Refitting a nanobody to the SpoOB alpha-helical domain, one mutant at a time

Our target is the SpoOB alpha-helical domain-containing protein from Bacillales, and the sequence we work with may be one domain of it: METEKLTVGKALKFARHDFLNELQLMLLYMDLEDTPNARRTLLEATERMRHISMLEKLHMPKTEVWLSTFEWNHTVFSKKIKCNIVAGNRVAEDYAVADYLEQLICAIEKVVDPLEEYIVHIDVGATQDEWSIQLTIEGPLSEIPLKSQTVEGFQVSKICKDEQWTFTLSGQ
Our binder is a nanobody, numbered sequentially along its chain, and it starts as: QVQLVESGGGLVQPGRSLRLSCAASGYSFSFLVLAWYRQAPGKQRELVASISPFGRTIYADSVKGRFTISRDNGKNTVYLQMNSLKPEDTAVYYCNVPYSDYWGQGTQVTVSS

Folding the sequences together gives this model.
């Protein structure tokens, strides 16, 4: 898999495998007559798909694709995404936001243990006029070099507390 | 296609341990749910344990607490650590991608005095 480019064919392949894996787990629990875990697996998958489908309300298609697919190119990470997006007419530099997110995840990847797995909690929020994307990562991370690129149209903040790094991109 | 090769079976005394290995090739191992099934003579094949790409495990009640499934994505290998073996664990053990046609040829485990 290429680290810089995701083709439509590769995206369909990865999406089918993710979906198949969820179905396999549900079927295995059903075969074991473990209804509580089968139900939990289904509800978790449904919730994940609902939040991912809300991303198109941002009207930031490059950023939407990045948020939906980055873990396929950065396999040390898995994501948990939550969205609270009000429909609105927000102006955003979509390419600059997506590019910054890629630079950020690459910088984080350089300082994490490649033999471990890290969960990236992503909170996407938008009102009529404002938007935010927040990435939160837990772990015994060394200093994360946040390279400041001057980007027009959005703000970036970084907070480190108790071995938890929070990065917030926001704009209007 | 996926090829699966099991190894590590043998004859052991009750109460002892064995570790089975399943080597996978031909497909990206890191994306697969993998499972161990077993079949004793005259019985239907039954699930023993499974493991997802991110390490979520499922165990049959009959082996819970005694068997541990694990995976090494760097070596494209799934393991089944079998502790406290009982005569009823005697079976051919198969590695499989659940609900698919991808099966190994099996490795015999015999637990006998």
């Amino acid at each position: 898999m290429e680290t810089e480019k995701l083709t439509v064919g590769k995206a369909l392949k990865f999406a089918r495998h993710d979906f198949l894996n969820e179905l396999q787990l549900m079927l295995l629990y059903m075969d074991l007559e473990d209804t509580p875990n089968a139900r939990r697996t289904l509800l978790e998958a449904t919730e994940r798909m609902r939040h991912i489908s809300m991303l198109e309300k941002l009207h930031m298609p490059k950023t939407e694709v990045w948020l939906s697919t980055f873990e396929w190119n950065h396999t040390v990470f898995s994501k948990k995404i939550k969205c609270n997006i009000v429909a609105g007419n927000r102006v955003a530099e979509d390419y600059a936001v997506a590019d910054y997110l890629e630079q950020l995840i690459c910088a984080i990847e350089k300082v994490v243990d490649p033999l471990e797995e890290y969960i990236v909690h992503i909170d996407v929020g938008a009102t009529q006029d404002e938007w935010s994307i927040q990435l939160t990562i837990e772990g015994p991370l060394s200093e994360i070099p946040l390279k400041s690129q001057t980007v027009e149209g959005f703000q970036v903040s970084k907070i480190c507390k108790d071995e938890q790094w929070t990065f917030t991109l926001s704009g209007q | 296609q996926v090829q699966l090769v099991e190894s590590g079976g043998g004859l052991v005394q009750p109460g002892r341990s064995l570790r089975l290995s399943c080597a996978a090739s031909g497909y990206s191992f890191s994306f697969l749910v993998l499972a161990w099934y077993r079949q004793a003579p005259g019985k239907q094949r039954e699930l023993v344990a499974s493991i997802s790409p991110f390490g979520r495990t499922i165990y049959a009640d009959s082996v819970k607490g005694r068997f541990t499934i694990s995976r090494d994505n760097g070596k494209n290998t799934v393991y089944l650590q079998m502790n406290s073996l009982k005569p009823e664990d005697t079976a051919v053990y198969y590695c499989n991608v659940p609900y698919s046609d991808y099966w190994g040829q099996g490795t015999q485990v015999t637990v006998s005095s």
The structures, and every effect I describe, are computed by a structure prediction model from how it rates the interface; no experiment has confirmed them.

The first mutant carries two replacements, p.Arg56Glu and p.Pro98Ala. Together they are predicted to be strongly damaging. In the starting design, which is our first reference, Arg56 in CDR2 lies on the target's Leu25 and hydrogen-bonds to its Thr41. Pro98 in CDR3 rests on the target's Leu28, and its backbone bonds to Gln24. The model gives no trustworthy placement for the mutant, so we can't see which contacts fail. Reversing the charge at 56 probably costs the hold on Thr41, but the pair can't be separated here.

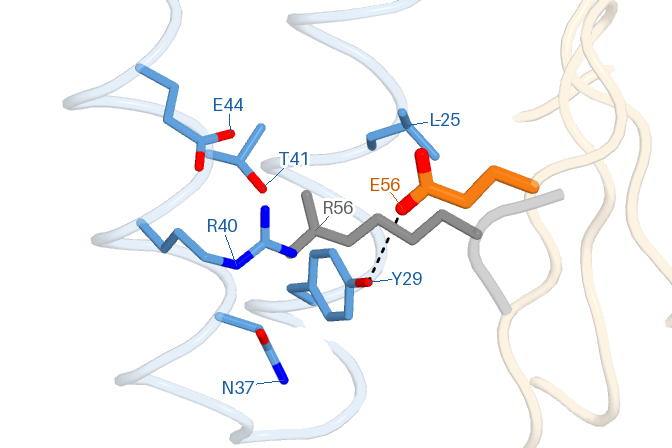
Close-up of p.Arg56Glu, with the old side chain in gray, the new one in orange and target residues including Leu25, Arg40, Thr41 and Glu44 in blue. Dashes in these pictures mark polar contacts in a single prediction; only those that persist from model to model count as bonds in the text.

The next mutant has a single replacement in CDR2, p.Phe54Thr. It is predicted to be advantageous, and it becomes the reference. Phe54 sits against the target's Ser78; Thr54 makes no steady contact at all. Meanwhile the binder's Ile58, a few residues along, now also reaches the target's Leu25. A likely reading is that a large aromatic ring suits a polar serine poorly, so little is lost when it goes.

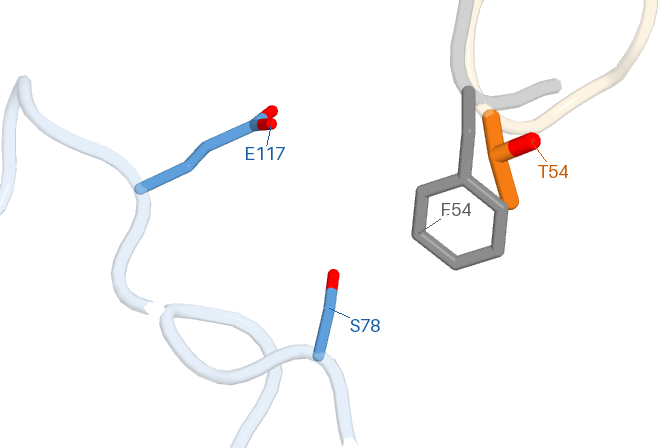
Close-up of p.Phe54Thr, with the target's Ser78 and Glu117.

On that background we combine p.Ser30Arg in CDR1 with p.Thr54His in CDR2. Predicted affinity is higher again, and this mutant is the new reference. Neither old side chain has a steady partner. Arg30 now hydrogen-bonds to the backbone of the target's Trp72, and His54 hydrogen-bonds to Ser78. Both new side chains are polar and can reach polar partners, which may explain the gain, though we can't say how the two share it.

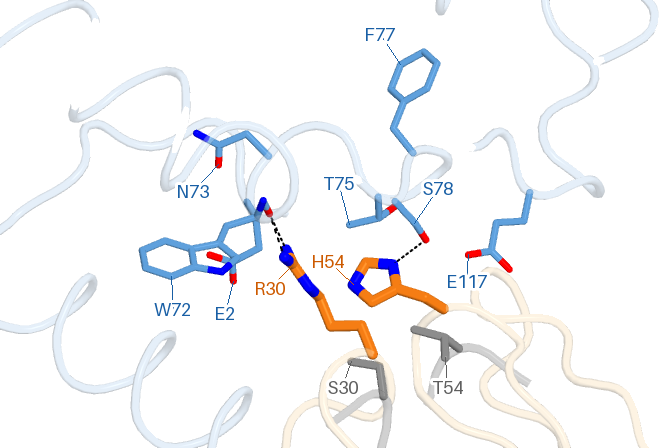
Close-up of p.Thr54His and p.Ser30Arg, with target residues including Trp72, Thr75, Phe77 and Ser78.

Now four replacements at once: p.Phe31Asp, p.Gly55Arg, p.Ile58Val and p.Tyr99Leu. This mutant is much less likely to bind, by the model, and the reference stays. In the reference, Phe31 lies against the target's Phe14 and His17, Gly55 only grazes Glu117, and Ile58 covers Leu25, Leu28 and Tyr29. Tyr99, in CDR3, touches Gln24, Leu27, Leu28 and Asp31, and hydrogen-bonds to Asp31 and to the backbone of both leucines. Leucine has no hydroxyl to keep such bonds, a plausible part of the loss. With no reliable pose and four changes, the blame stays shared.

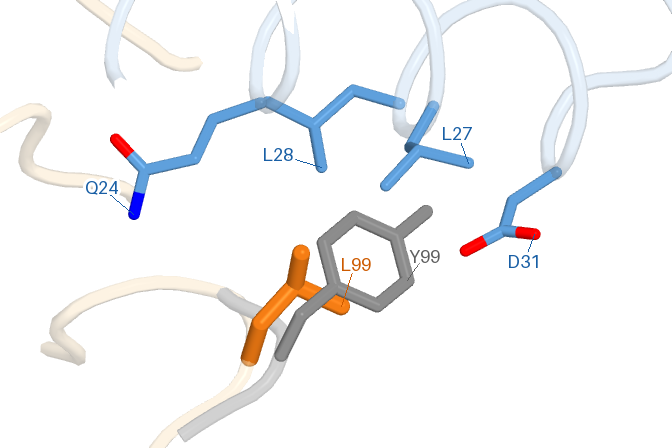
Close-up of p.Tyr99Leu, with the target's Gln24, Leu27, Leu28 and Asp31.

The following mutant works entirely in CDR2: p.Ser50Arg, p.Ser52Asp, p.His54Trp and p.Ile58Thr. The set is predicted to be severely damaging, so the reference holds. Ser50 lies at the edge of the target's Leu28, Ser52 touches Leu25, His54 bonds to Ser78, and Ile58 spans Leu25, Leu28 and Tyr29. Two of the replacements bring charge towards leucines, and a third trims a greasy side chain. That looks like a poor match, but the model doesn't settle on a pose that would show it.

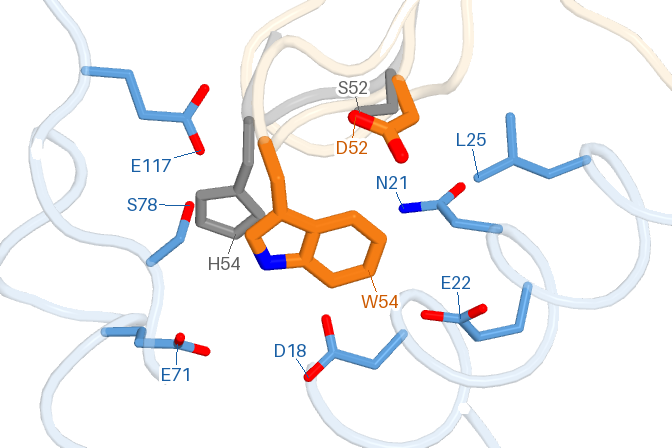
Close-up of p.His54Trp and p.Ser52Asp, laid onto the earlier design's pose, with target residues including Asn21, Leu25, Glu71 and Ser78.

Next come p.Ser28Arg in CDR1 and p.Tyr99Trp in CDR3. Predicted affinity is far lower, and the reference is unchanged. Ser28 has no steady contact to lose, whereas Tyr99 has its whole network around the target's Leu27, Leu28 and Asp31. It is tempting to point at position 99, but Arg28 arrives at the same time and the predicted pose is too uncertain to read.

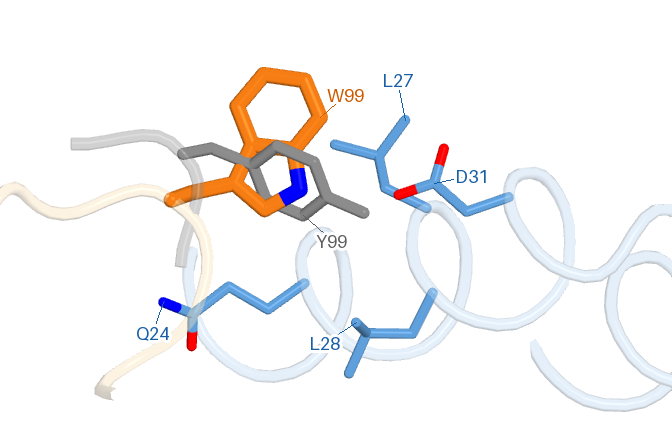
Close-up of p.Tyr99Trp, with the target's Gln24, Leu27, Leu28 and Asp31.

This mutant makes p.Tyr99Trp alone. It is predicted to be heavily damaging without any help from position 28, and the reference stays in place. This time we can see the contacts: Trp99 keeps only the target's Leu27. The touches on Gln24, Leu28 and Asp31 are gone, as are all the side chain's hydrogen bonds. Tryptophan is bulkier than tyrosine and lacks its hydroxyl, so it probably can't take over the same site.

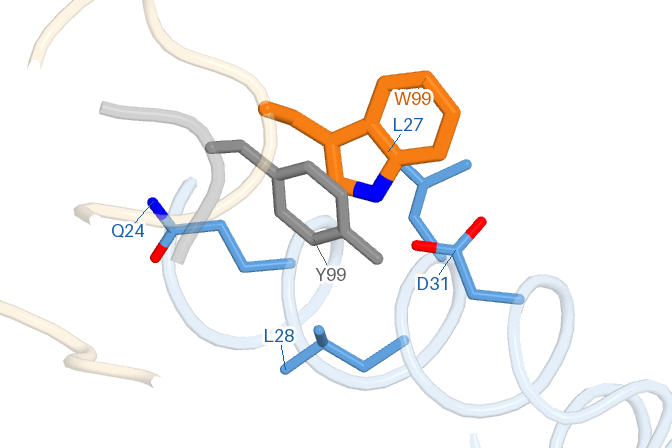
Close-up of p.Tyr99Trp as a single replacement, with the target's Gln24, Leu27, Leu28 and Asp31.

Another lone replacement follows, p.Tyr59Trp, at the end of CDR2. It is predicted to be tolerated, with essentially no change, and we keep the reference as it was. Tyr59 only brushes the target's Leu32, and Trp59 does the same. A larger aromatic ring seems to matter little where the side chain has so slight a contact.

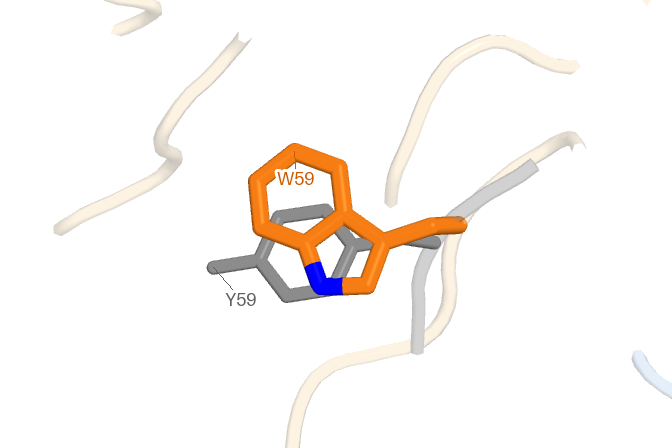
Close-up of p.Tyr59Trp, where no target residue is close enough to be drawn.

In CDR1 we try p.Val33Pro by itself. The model expects a large loss of binding, and the reference remains. Val33 is a small, greasy side chain resting on the target's Asn21 and Gln24. Proline is similar in size, so bulk is an unlikely culprit; its ring stiffens the backbone, and that may disturb the loop. No dependable pose is available to check this.

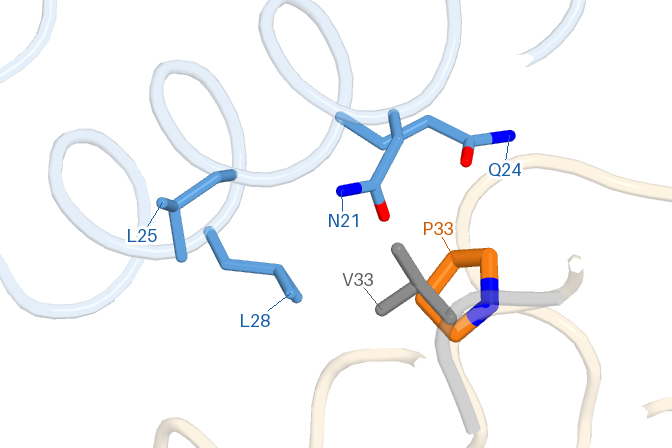
Close-up of p.Val33Pro, with the target's Asn21, Gln24, Leu25 and Leu28.

Back in CDR2, the mutant is p.Ser50Trp, alone. It is predicted to be very damaging, and the reference stands. Yet Trp50 gains contact, lying on the target's Leu25 and Leu28 where Ser50 just grazes Leu28. The price appears around it: Ser52 and Ile58 both lose Leu25, and Arg56 loses its hydrogen bond to Thr41 and sits near the like-charged Arg40. The big ring probably crowds out its neighbors.

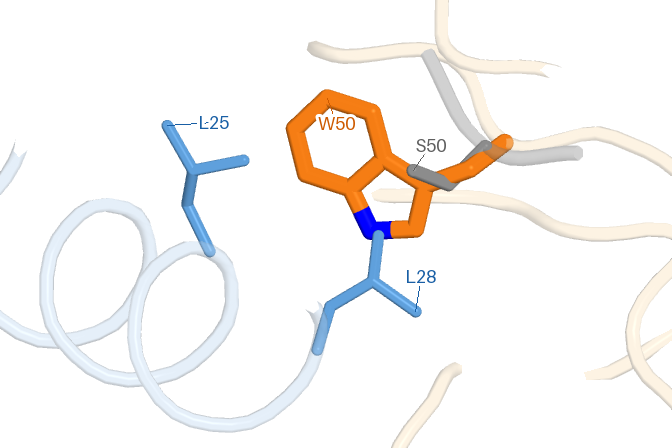
Close-up of p.Ser50Trp, with the target's Leu25 and Leu28.

We now pair p.Arg56Val with p.Tyr99Ile. The pair is far less likely to bind, by the model, so nothing is carried forward. In the reference, Arg56 touches the target's Leu25 and Thr41, hydrogen-bonds to Thr41 and forms a salt bridge with Glu44. Tyr99 holds its usual network. Valine and isoleucine can't make side-chain hydrogen bonds or salt bridges, which fits the loss, but without a credible pose we can't divide it between them.

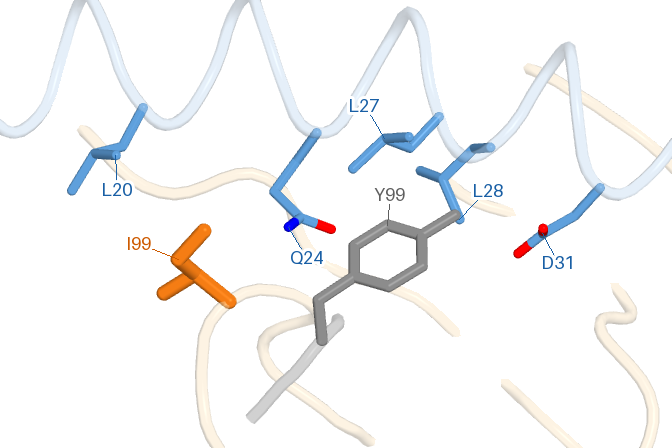
Close-up of p.Tyr99Ile, with target residues including Gln24, Leu27, Leu28 and Asp31.

Four replacements again: p.Phe31Val, p.Gly55Asn, p.Thr57Lys and p.Pro98Ala. Together they are predicted to be advantageous, and this mutant takes over as the reference. Val31 keeps the contacts of Phe31 with the target's Phe14 and His17, and the backbone bond to Asn21. Asn55 hydrogen-bonds to the backbone of Pro114 and Glu116 and lies on Glu116 and Glu117, while Lys57 bonds to the backbone of Leu115. Ala98 gives up Leu28 but keeps its backbone bond to Gln24. His54 also gains Glu71 and Phe77. The new polar reach of 55 and 57 is a likely contributor, though no single replacement can claim the gain.

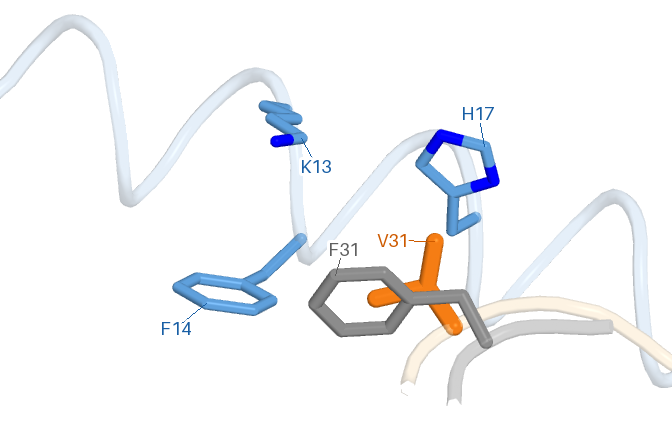
Close-up of p.Phe31Val, with the target's Lys13, Phe14 and His17.

On the new reference we place p.Tyr27Arg, p.Pro53His, p.His54Ile and p.Tyr99Phe. This combination is predicted to be strongly damaging, and the reference is kept. Tyr27 no longer has a steady contact here, and Pro53 touches the target's Asn21. His54 is busy: it lies among Glu71, Thr75, Phe77 and Ser78 and bonds to the backbone of Thr75 and Phe77. Isoleucine can't make those bonds, and phenylalanine at 99 lacks tyrosine's hydroxyl. Either could hurt, but the pose is too unsure to say.

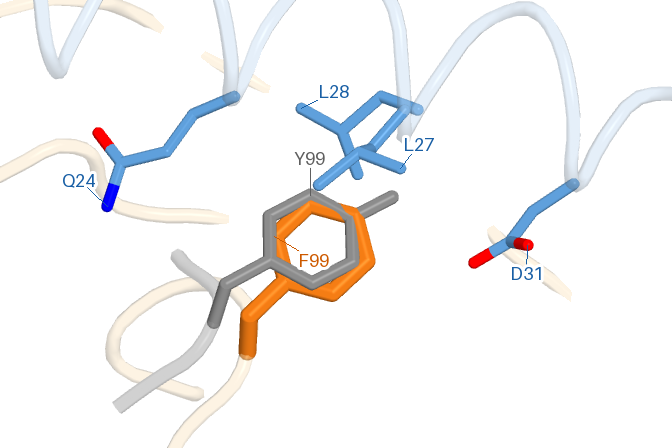
Close-up of p.Tyr99Phe, with the target's Gln24, Leu27, Leu28 and Asp31.

The next pair is p.Lys57Glu in CDR2 and p.Ser100Thr in CDR3. Predicted affinity drops sharply, and the reference survives. Glu57 loses the bond to the backbone of the target's Leu115 and merely skims Tyr29. Position 100 has no steady contact before or after. His54 and Asn55 each gain a hydrogen bond to Glu117, but Val31 loses Phe14, and His54 loses Glu71 and its bond to Thr75. The lost contacts point towards 57 without proving it.

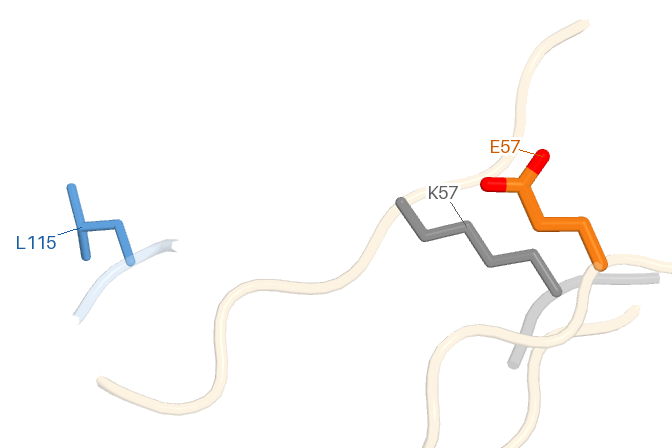
Close-up of p.Lys57Glu, with the target's Leu115.

Then a mutant with p.Val31Phe, p.Val33Leu, p.Arg56Gly and p.Tyr99Glu. It is less likely to bind, by the model, a plain loss rather than a large one, and the reference stays. Phe31 and Leu33 touch slightly more of the target than the valines do. Gly56 loses the bond to Thr41. Glu99 leaves Tyr99's partners for a salt bridge with Arg16, a hydrogen bond to His17 and contact with Leu20. Ser50, Ser52 and Ile58 also lose leucine contacts. The new charge pairing probably doesn't repay what is given up, though four changes are mixed here.

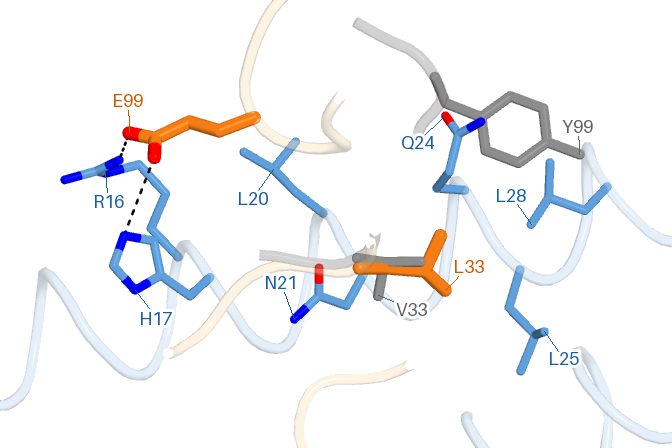
Close-up of p.Tyr99Glu and p.Val33Leu, the old binder laid onto the new pose, with target residues including Arg16, His17, Leu20 and Leu28.

Here p.Lys57Glu stands alone. It is predicted to be greatly damaging by itself, so the reference does not move. The bond to Leu115's backbone disappears, and the same losses recur at Val31 and His54. With the target's Glu116 and Glu117 next to Leu115, a negative side chain is probably unwelcome.

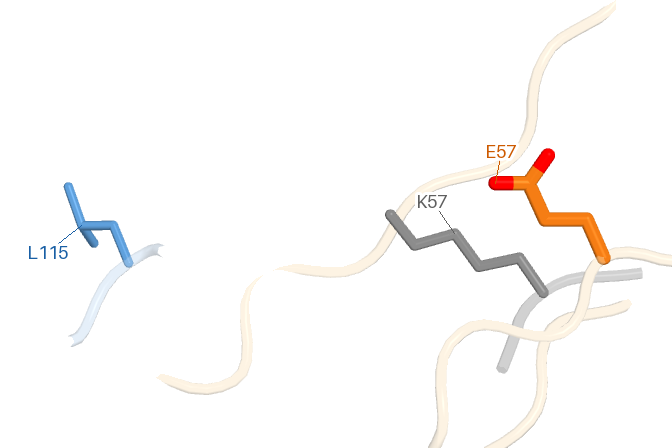
Close-up of p.Lys57Glu as a single replacement, with the target's Leu115.

Now p.His54Arg joins p.Ile58Val. The pair is predicted to be damaging, to a plain degree, and the reference is retained. Arg54 gains salt bridges with the target's Asp18 and Glu71, but loses Thr75 and Phe77. Val58 keeps only Tyr29, and Asn55 and Arg56 each lose a hydrogen bond. The shorter valine likely covers less of the leucines, and the new charge pairs don't make up the difference.

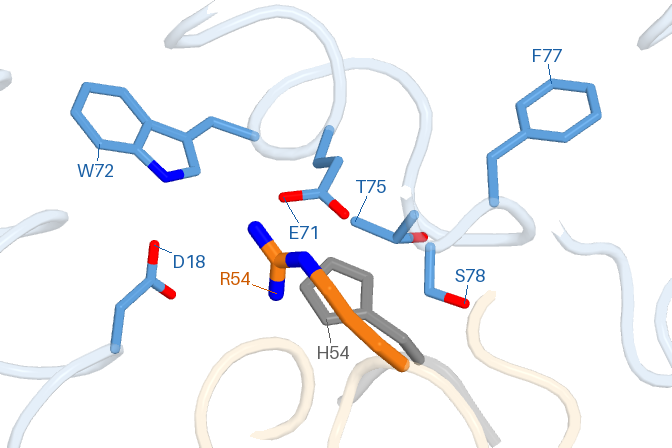
Close-up of p.His54Arg, with target residues including Asp18, Glu71, Phe77 and Ser78.

So the best design is the mutant that brought in Val31, Asn55, Lys57 and Ala98, on top of Arg30 and His54. It is predicted to be far better than the start, with moderate confidence in its interface: QVQLVESGGGLVQPGRSLRLSCAASGYSFRVLVLAWYRQAPGKQRELVASISPHNRKIYADSVKGRFTISRDNGKNTVYLQMNSLKPEDTAVYYCNVAYSDYWGQGTQVTVSS

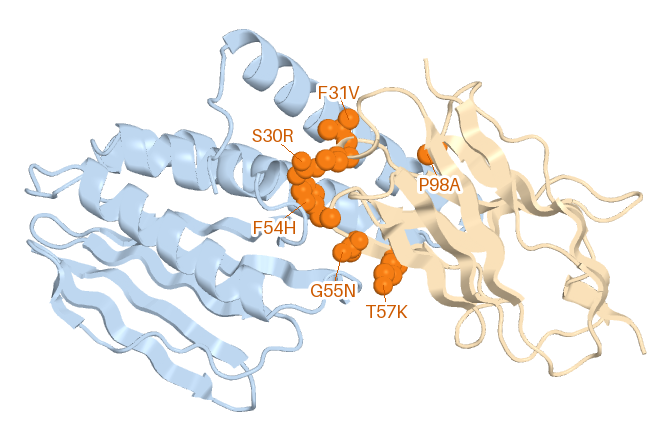
The whole final complex, with the target in pale blue, the binder in pale orange and the side chains that differ from the start as orange spheres.

What does this target want from a binder, as far as the predictions go? They favor tyrosine at 99, against the target's Leu27, Leu28 and Asp31. All five alternatives tried there come with a loss, and tryptophan does so alone. At 54 they favor a polar side chain of moderate size: threonine beats phenylalanine on its own, and histidine does well alongside Arg30. At 57 they favor lysine over glutamate, clearly, and Asn55 beside it reaches the same target loop. They favor small side chains at 50 and 52, a non-proline residue such as valine at 33, and a full-sized isoleucine at 58 over the target's leucines, though 52 and 58 were only tested in company. Arg56 looks worth keeping, with the same caution. Position 31 accepts valine, and 98 accepts alanine, within a successful set. What the predictions advise against is negative charge at 57, bulk at 50, proline at 33, and giving up Tyr99's network for a new salt bridge.